Student: The target is the sulfurtransferase complex subunit TusB from Methylococcaceae.

Target sequence: MLHLISQASANQTLLQRTATGDCLVFFGDAVFRLMSDTGFALALAGEMNRVHVYALLPDLETRGIEASEIPPGITLIGYDQLVALTVEEPVIQSWR

Starting nanobody: EVQLVESGGGLVQAGGSLRLSCVASGITVSNRIIAWYRQPPGNERDWVATITDVHNNYADSVKGRFTVSRDNAKNTLYLQMNSLEPEDTATYYCWDMMKKIWGQGTLVTVSS

Nothing here is measured; all structures and outcomes are computed predictions.

Is binding enhanced by the nanobody variant with I33L and D53L?

Tutor: No, predicted binding is greatly diminished. In the starting binder, I33 rests against the target's Y54, I77, Q81 and L85, while D53 hydrogen-bonds to the target's backbone at G78 and Q81. The variant cannot be placed reliably, and neither mutation can be blamed alone. The starting design remains the incumbent, our best so far.

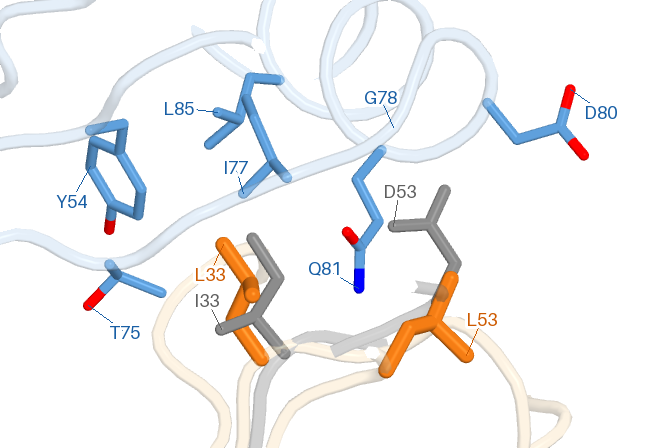
I33L and D53L near target Y54, I77, G78 and Q81, with old side chains gray, new ones orange and target residues blue. Throughout, dashed lines are the polar contacts of just the one model drawn; the text goes by what most predictions agree on, which may be fewer bonds.

Student: Does D53N with W95F give the target a stronger partner?

Tutor: Yes, a stronger predicted partner, and the new incumbent. The binder's D53 in CDR2 sits near the target's equally negative D80, whereas neutral N53 hydrogen-bonds to it. In CDR3, F95 grazes target H52, where W95 has no stable contact. Relief of repulsion is a plausible reason, though the mutations are not separated.

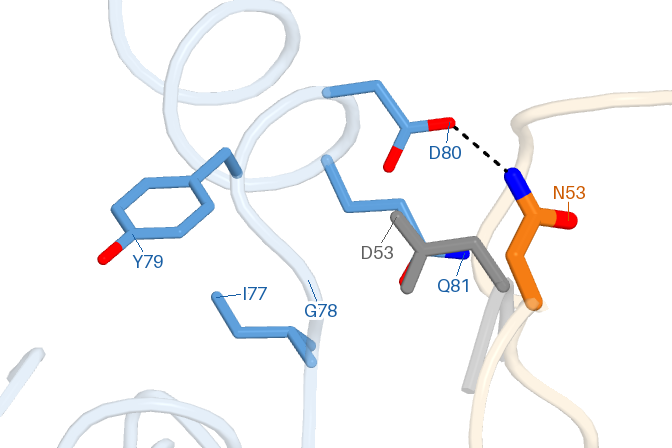
D53N beside target G78, D80 and Q81.

Student: How does T50I rate for affinity: positive, negative or null?

Tutor: Null, the predictions suggest, so it is not kept. Isoleucine in CDR2 firms up a faint contact with target T75, and its neighbours gain contacts, but binder M97 leaves target Y54. These changes may cancel.

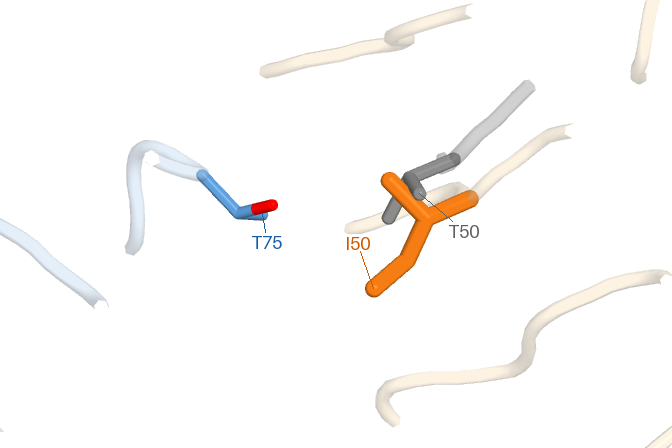
T50I beside target T75.

Student: Is binding enhanced by M98Y?

Tutor: No, it is predicted to be diminished. This CDR3 residue still meets target A84 and L85, trading Q81 for E88. However, binder I33 loses target L85, and binder N53 loses its backbone hydrogen bond to target Q81. Perhaps the rigid ring fits less easily than flexible methionine.

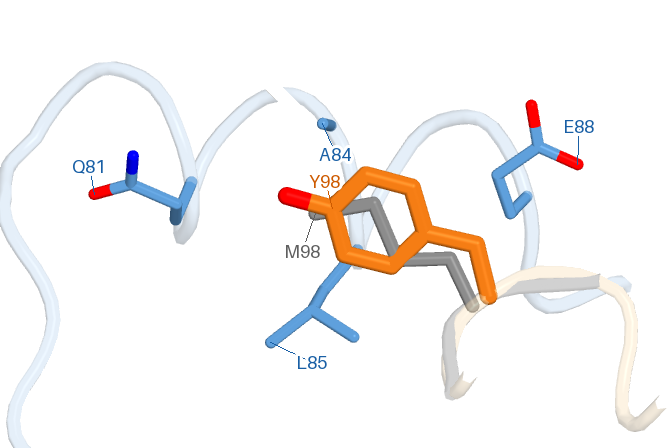
M98Y among target Q81, A84, L85 and E88.

Student: Could N53M make a stronger partner than the incumbent?

Tutor: No, a weaker one is expected. Methionine still leans on target Q81 but gives up the hydrogen bonds to D80 and Q81, suggesting that this spot rewards a polar side chain.

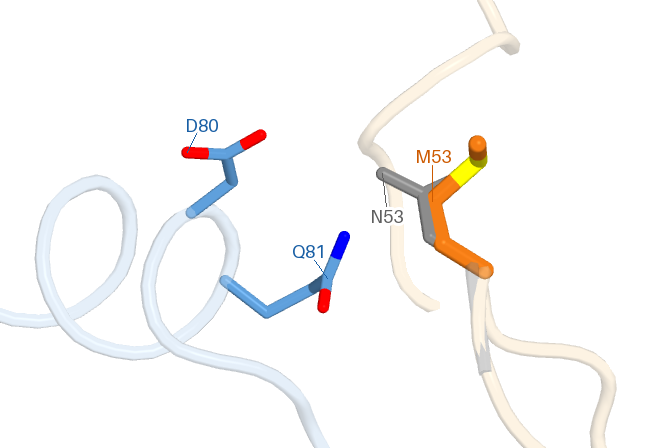
N53M beside target D80 and Q81.

Student: How would you rate T50R for affinity?

Tutor: Strongly negative, as modelled. Threonine only brushes target T75, while arginine hydrogen-bonds to it and to the P72 backbone. Yet binder I33 loses target L85, and binder K100 loses its hydrogen bond to target G21. Accommodating arginine may unsettle the wider interface.

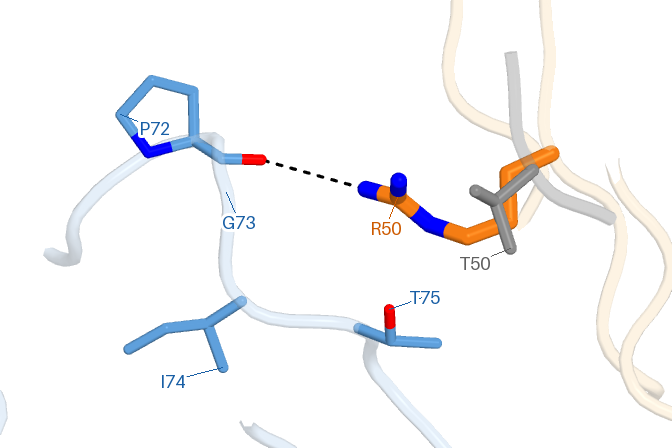
T50R near target P72 and T75.

Student: Does N57F enhance binding?

Tutor: No, it diminishes predicted binding. In CDR2, asparagine hydrogen-bonds to the target's P72 backbone. Phenylalanine cannot, and lies against target T75 and L76 instead, apparently a poor exchange.

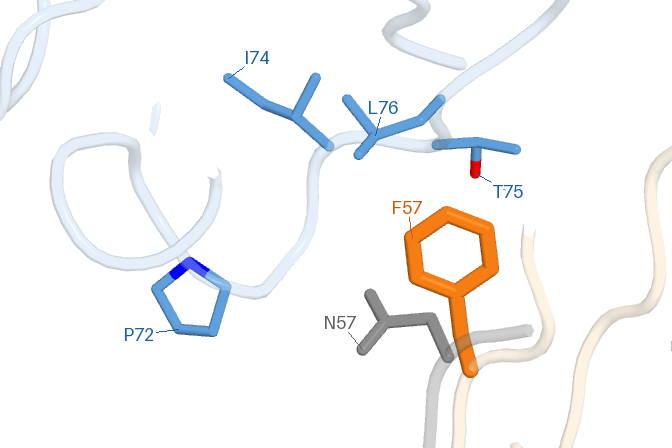
N57F near target P72, T75 and L76.

Student: Does the target get a stronger partner with N31R?

Tutor: No, an equivalent one is predicted, so the incumbent stays. Either residue at this CDR1 position merely skims target D80 and Q81, and arginine forms no salt bridge.

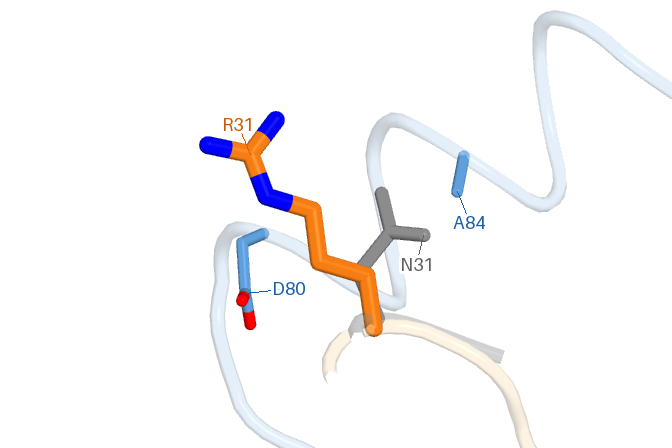
N31R near target D80 and A84.

Student: Is N31F with K99T positive, negative or null?

Tutor: Negative for computed affinity. Binder position 31 remains peripheral, but K99T removes a CDR3 salt bridge to target E88, and binder N53 loses its hydrogen bonds to target D80 and Q81. These losses may explain it, though neither mutation is isolated.

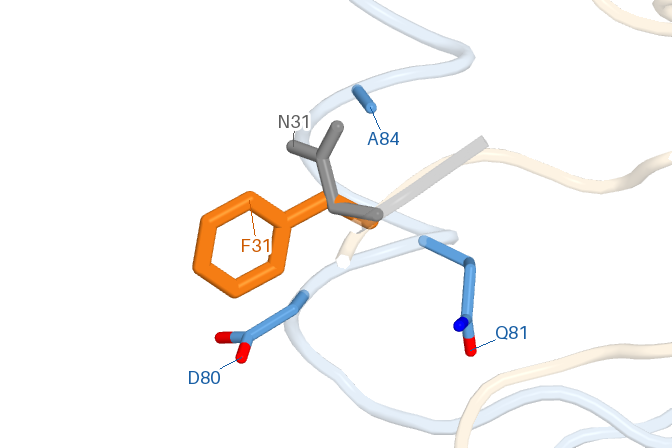
N31F near target D80, Q81 and A84.

Student: Is binding enhanced by the N56I variant?

Tutor: Yes, enhanced in the predictions, making it the incumbent. Neither residue at this CDR2 position holds a contact with the target. Elsewhere, the binder's framework W47 settles against target G73, and binder F95 against target H52, so the benefit may be indirect.

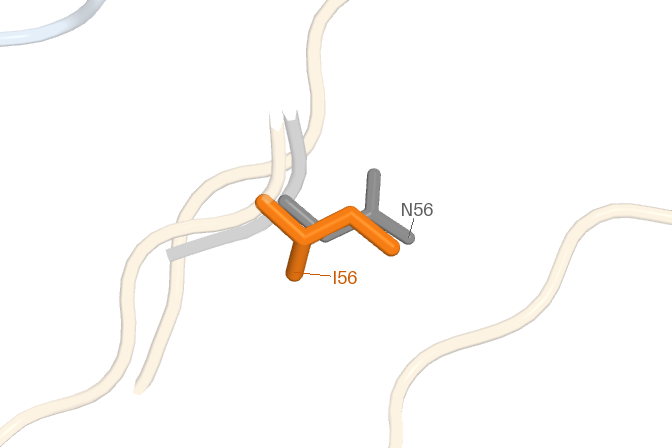
N56I, with no target residue close enough to draw.

Student: Do H55Y and M98S together make a stronger partner?

Tutor: No, a far weaker one is predicted, with no dependable bound arrangement. In the incumbent, H55 covers target L76, and M98 covers target A84 and L85. Serine may be too small and polar for that patch, but tyrosine could also be responsible.

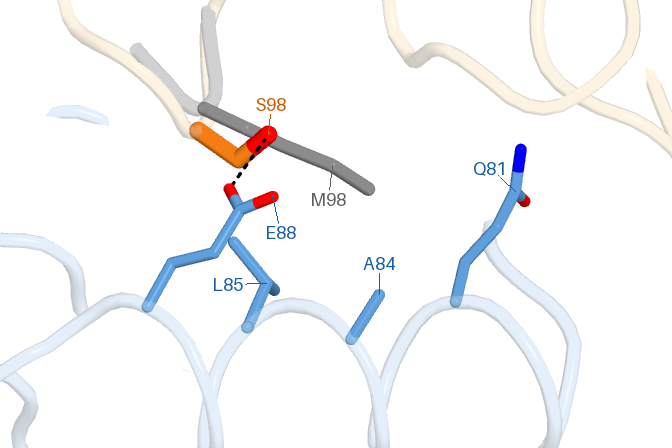
M98S near target A84 and L85.

Student: What is the rating for N31H with V54F?

Tutor: Strongly negative for predicted affinity, and the variant finds no convincing placement. Binder N31 hardly reaches target Q81, whereas binder V54 nestles among target L57, I77 and G78. Crowding by phenylalanine is plausible, but the pair leaves that unproven.

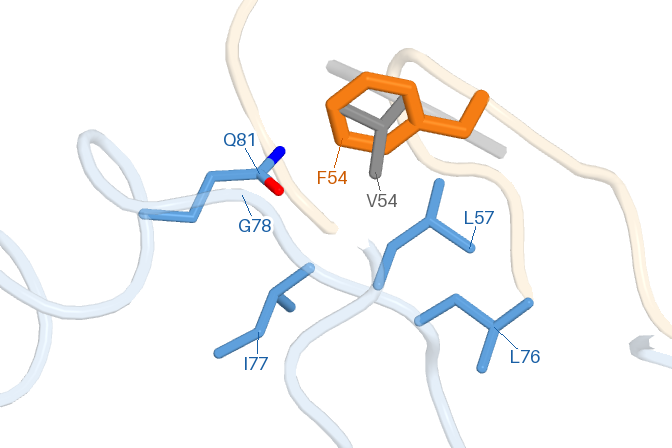
V54F among target L57, I77 and G78.

Student: Is binding enhanced by N57E?

Tutor: No, modelled binding is diminished. In this incumbent, asparagine hydrogen-bonds to the target's backbone at P72 and I74. Glutamate keeps no lasting contact, and the contacts of binder W47 and F95 also go. Like phenylalanine, it lacks a side-chain hydrogen-bond donor, which may be what matters.

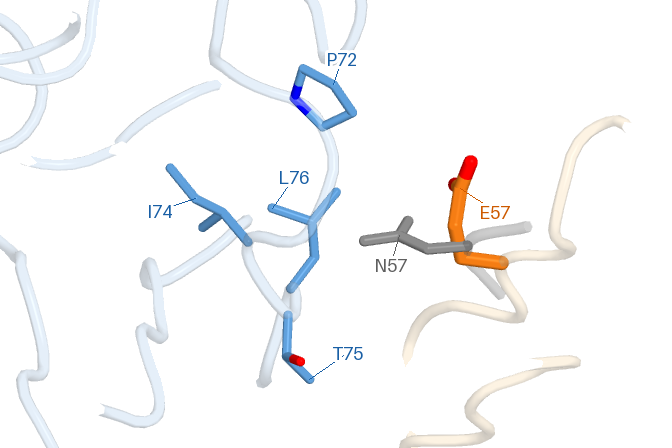
N57E near target P72 and I74.

Student: Would R32K give a stronger partner?

Tutor: No, an equivalent one is expected, and it is not carried forward. Arginine in CDR1 forms a salt bridge with target E88, while lysine just grazes Q81. That bridge appears dispensable.

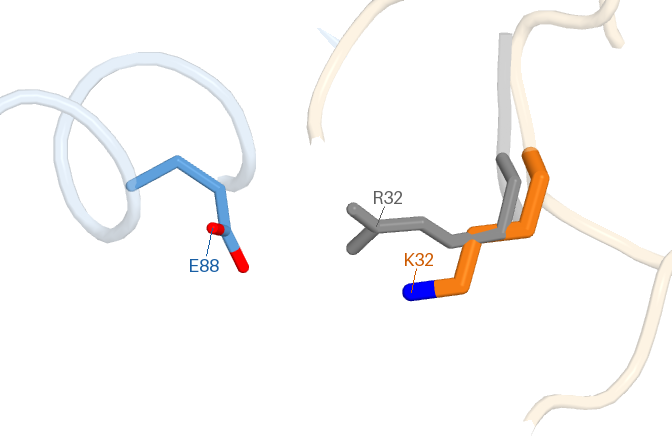
R32K near target E88.

Student: How does I33T rate for affinity?

Tutor: Strongly negative, by prediction. Isoleucine in CDR1 fits against target Y54, I77, Q81 and L85, a largely hydrophobic surface that smaller, polar threonine scarcely reaches. Binder R32, T52 and N53 lose contacts too, suggesting that I33 is an anchor.

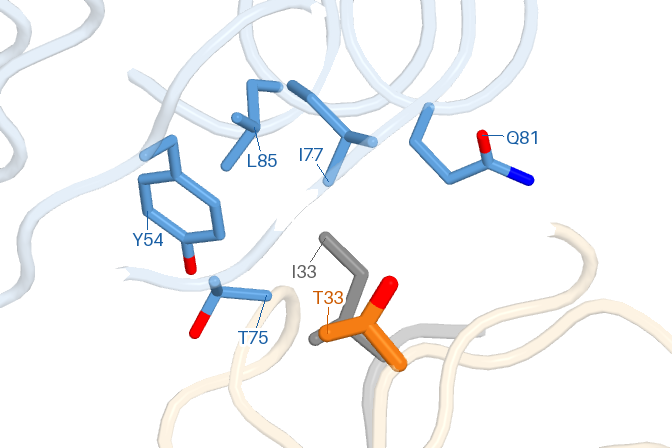
I33T among target Y54, I77, Q81 and L85.

Student: Does T50K enhance binding?

Tutor: No, predicted binding is essentially unaltered, so threonine stays. Lysine swaps contact with target T75 for a hydrogen bond to the G73 backbone, while binder N53 loses its bond to target D80. Positive charge alone therefore seems not to explain arginine's result here.

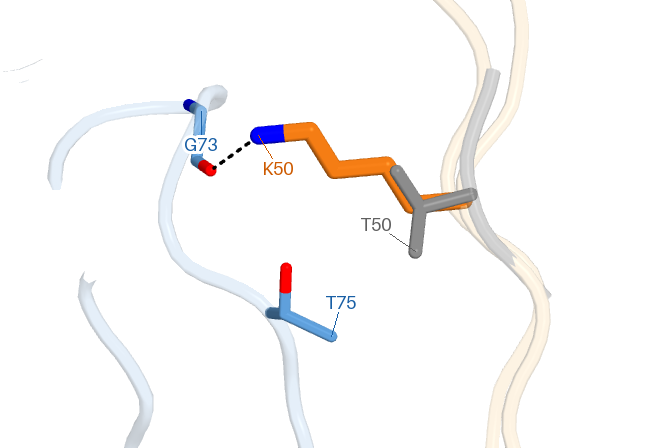
T50K near target G73 and T75.

Student: Does R32A give the target a stronger partner?

Tutor: Yes, a stronger predicted partner, which becomes the incumbent. Alanine gives up the salt bridge to target E88 and only brushes Q81. Binder I33 also loses target I77 and L85, and binder N53 its backbone bond to target Q81. The contacts do not explain this gain.

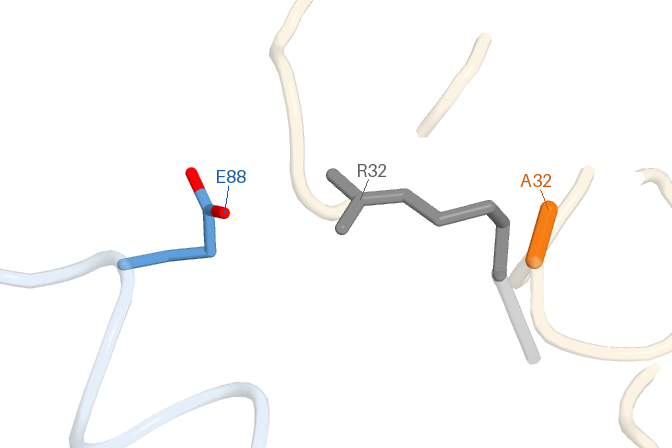
R32A near target E88.

Student: Which design is best overall?

Tutor: The one carrying R32A, D53N, N56I and W95F. It is predicted to bind far better than the start, with moderate confidence in its interface.

Final sequence: EVQLVESGGGLVQAGGSLRLSCVASGITVSNAIIAWYRQPPGNERDWVATITNVHINYADSVKGRFTVSRDNAKNTLYLQMNSLEPEDTATYYCFDMMKKIWGQGTLVTVSS

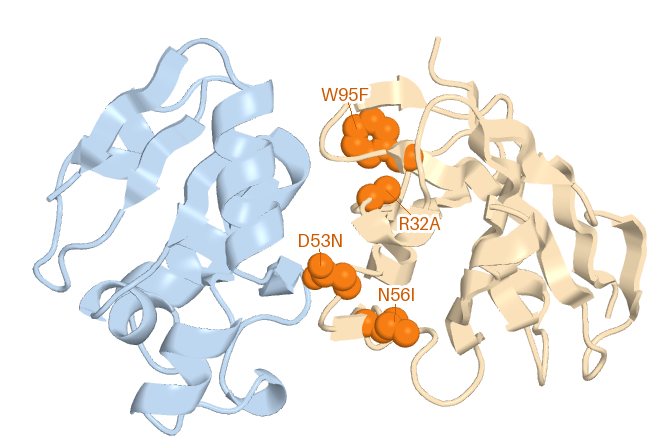
The final complex, with the target pale blue, the binder pale orange and side chains that differ from the start as orange spheres.

Student: What does this target want from a binder?

Tutor: The predictions favor well-fitted hydrophobic side chains: binder I33 against target Y54 and Q81, compact V54 against target L57, I77 and G78, and flexible M98 over target A84 and L85. They also favor neutral hydrogen-bond donors, with binder N53 facing target D80 and binder N57 reaching the target's P72 and I74 backbone. The best design keeps binder T52 bonded to the target's L76 backbone, and binder K99 and K100 paired with target E88 and E89.

Within the binder, alanine at 32 and isoleucine at 56 are favored for unclear reasons, while F95 is supported only alongside N53. The predictions argue against threonine at 33, arginine at 50, tyrosine at 98, and giving up the hydrogen bonds at 53 or 57.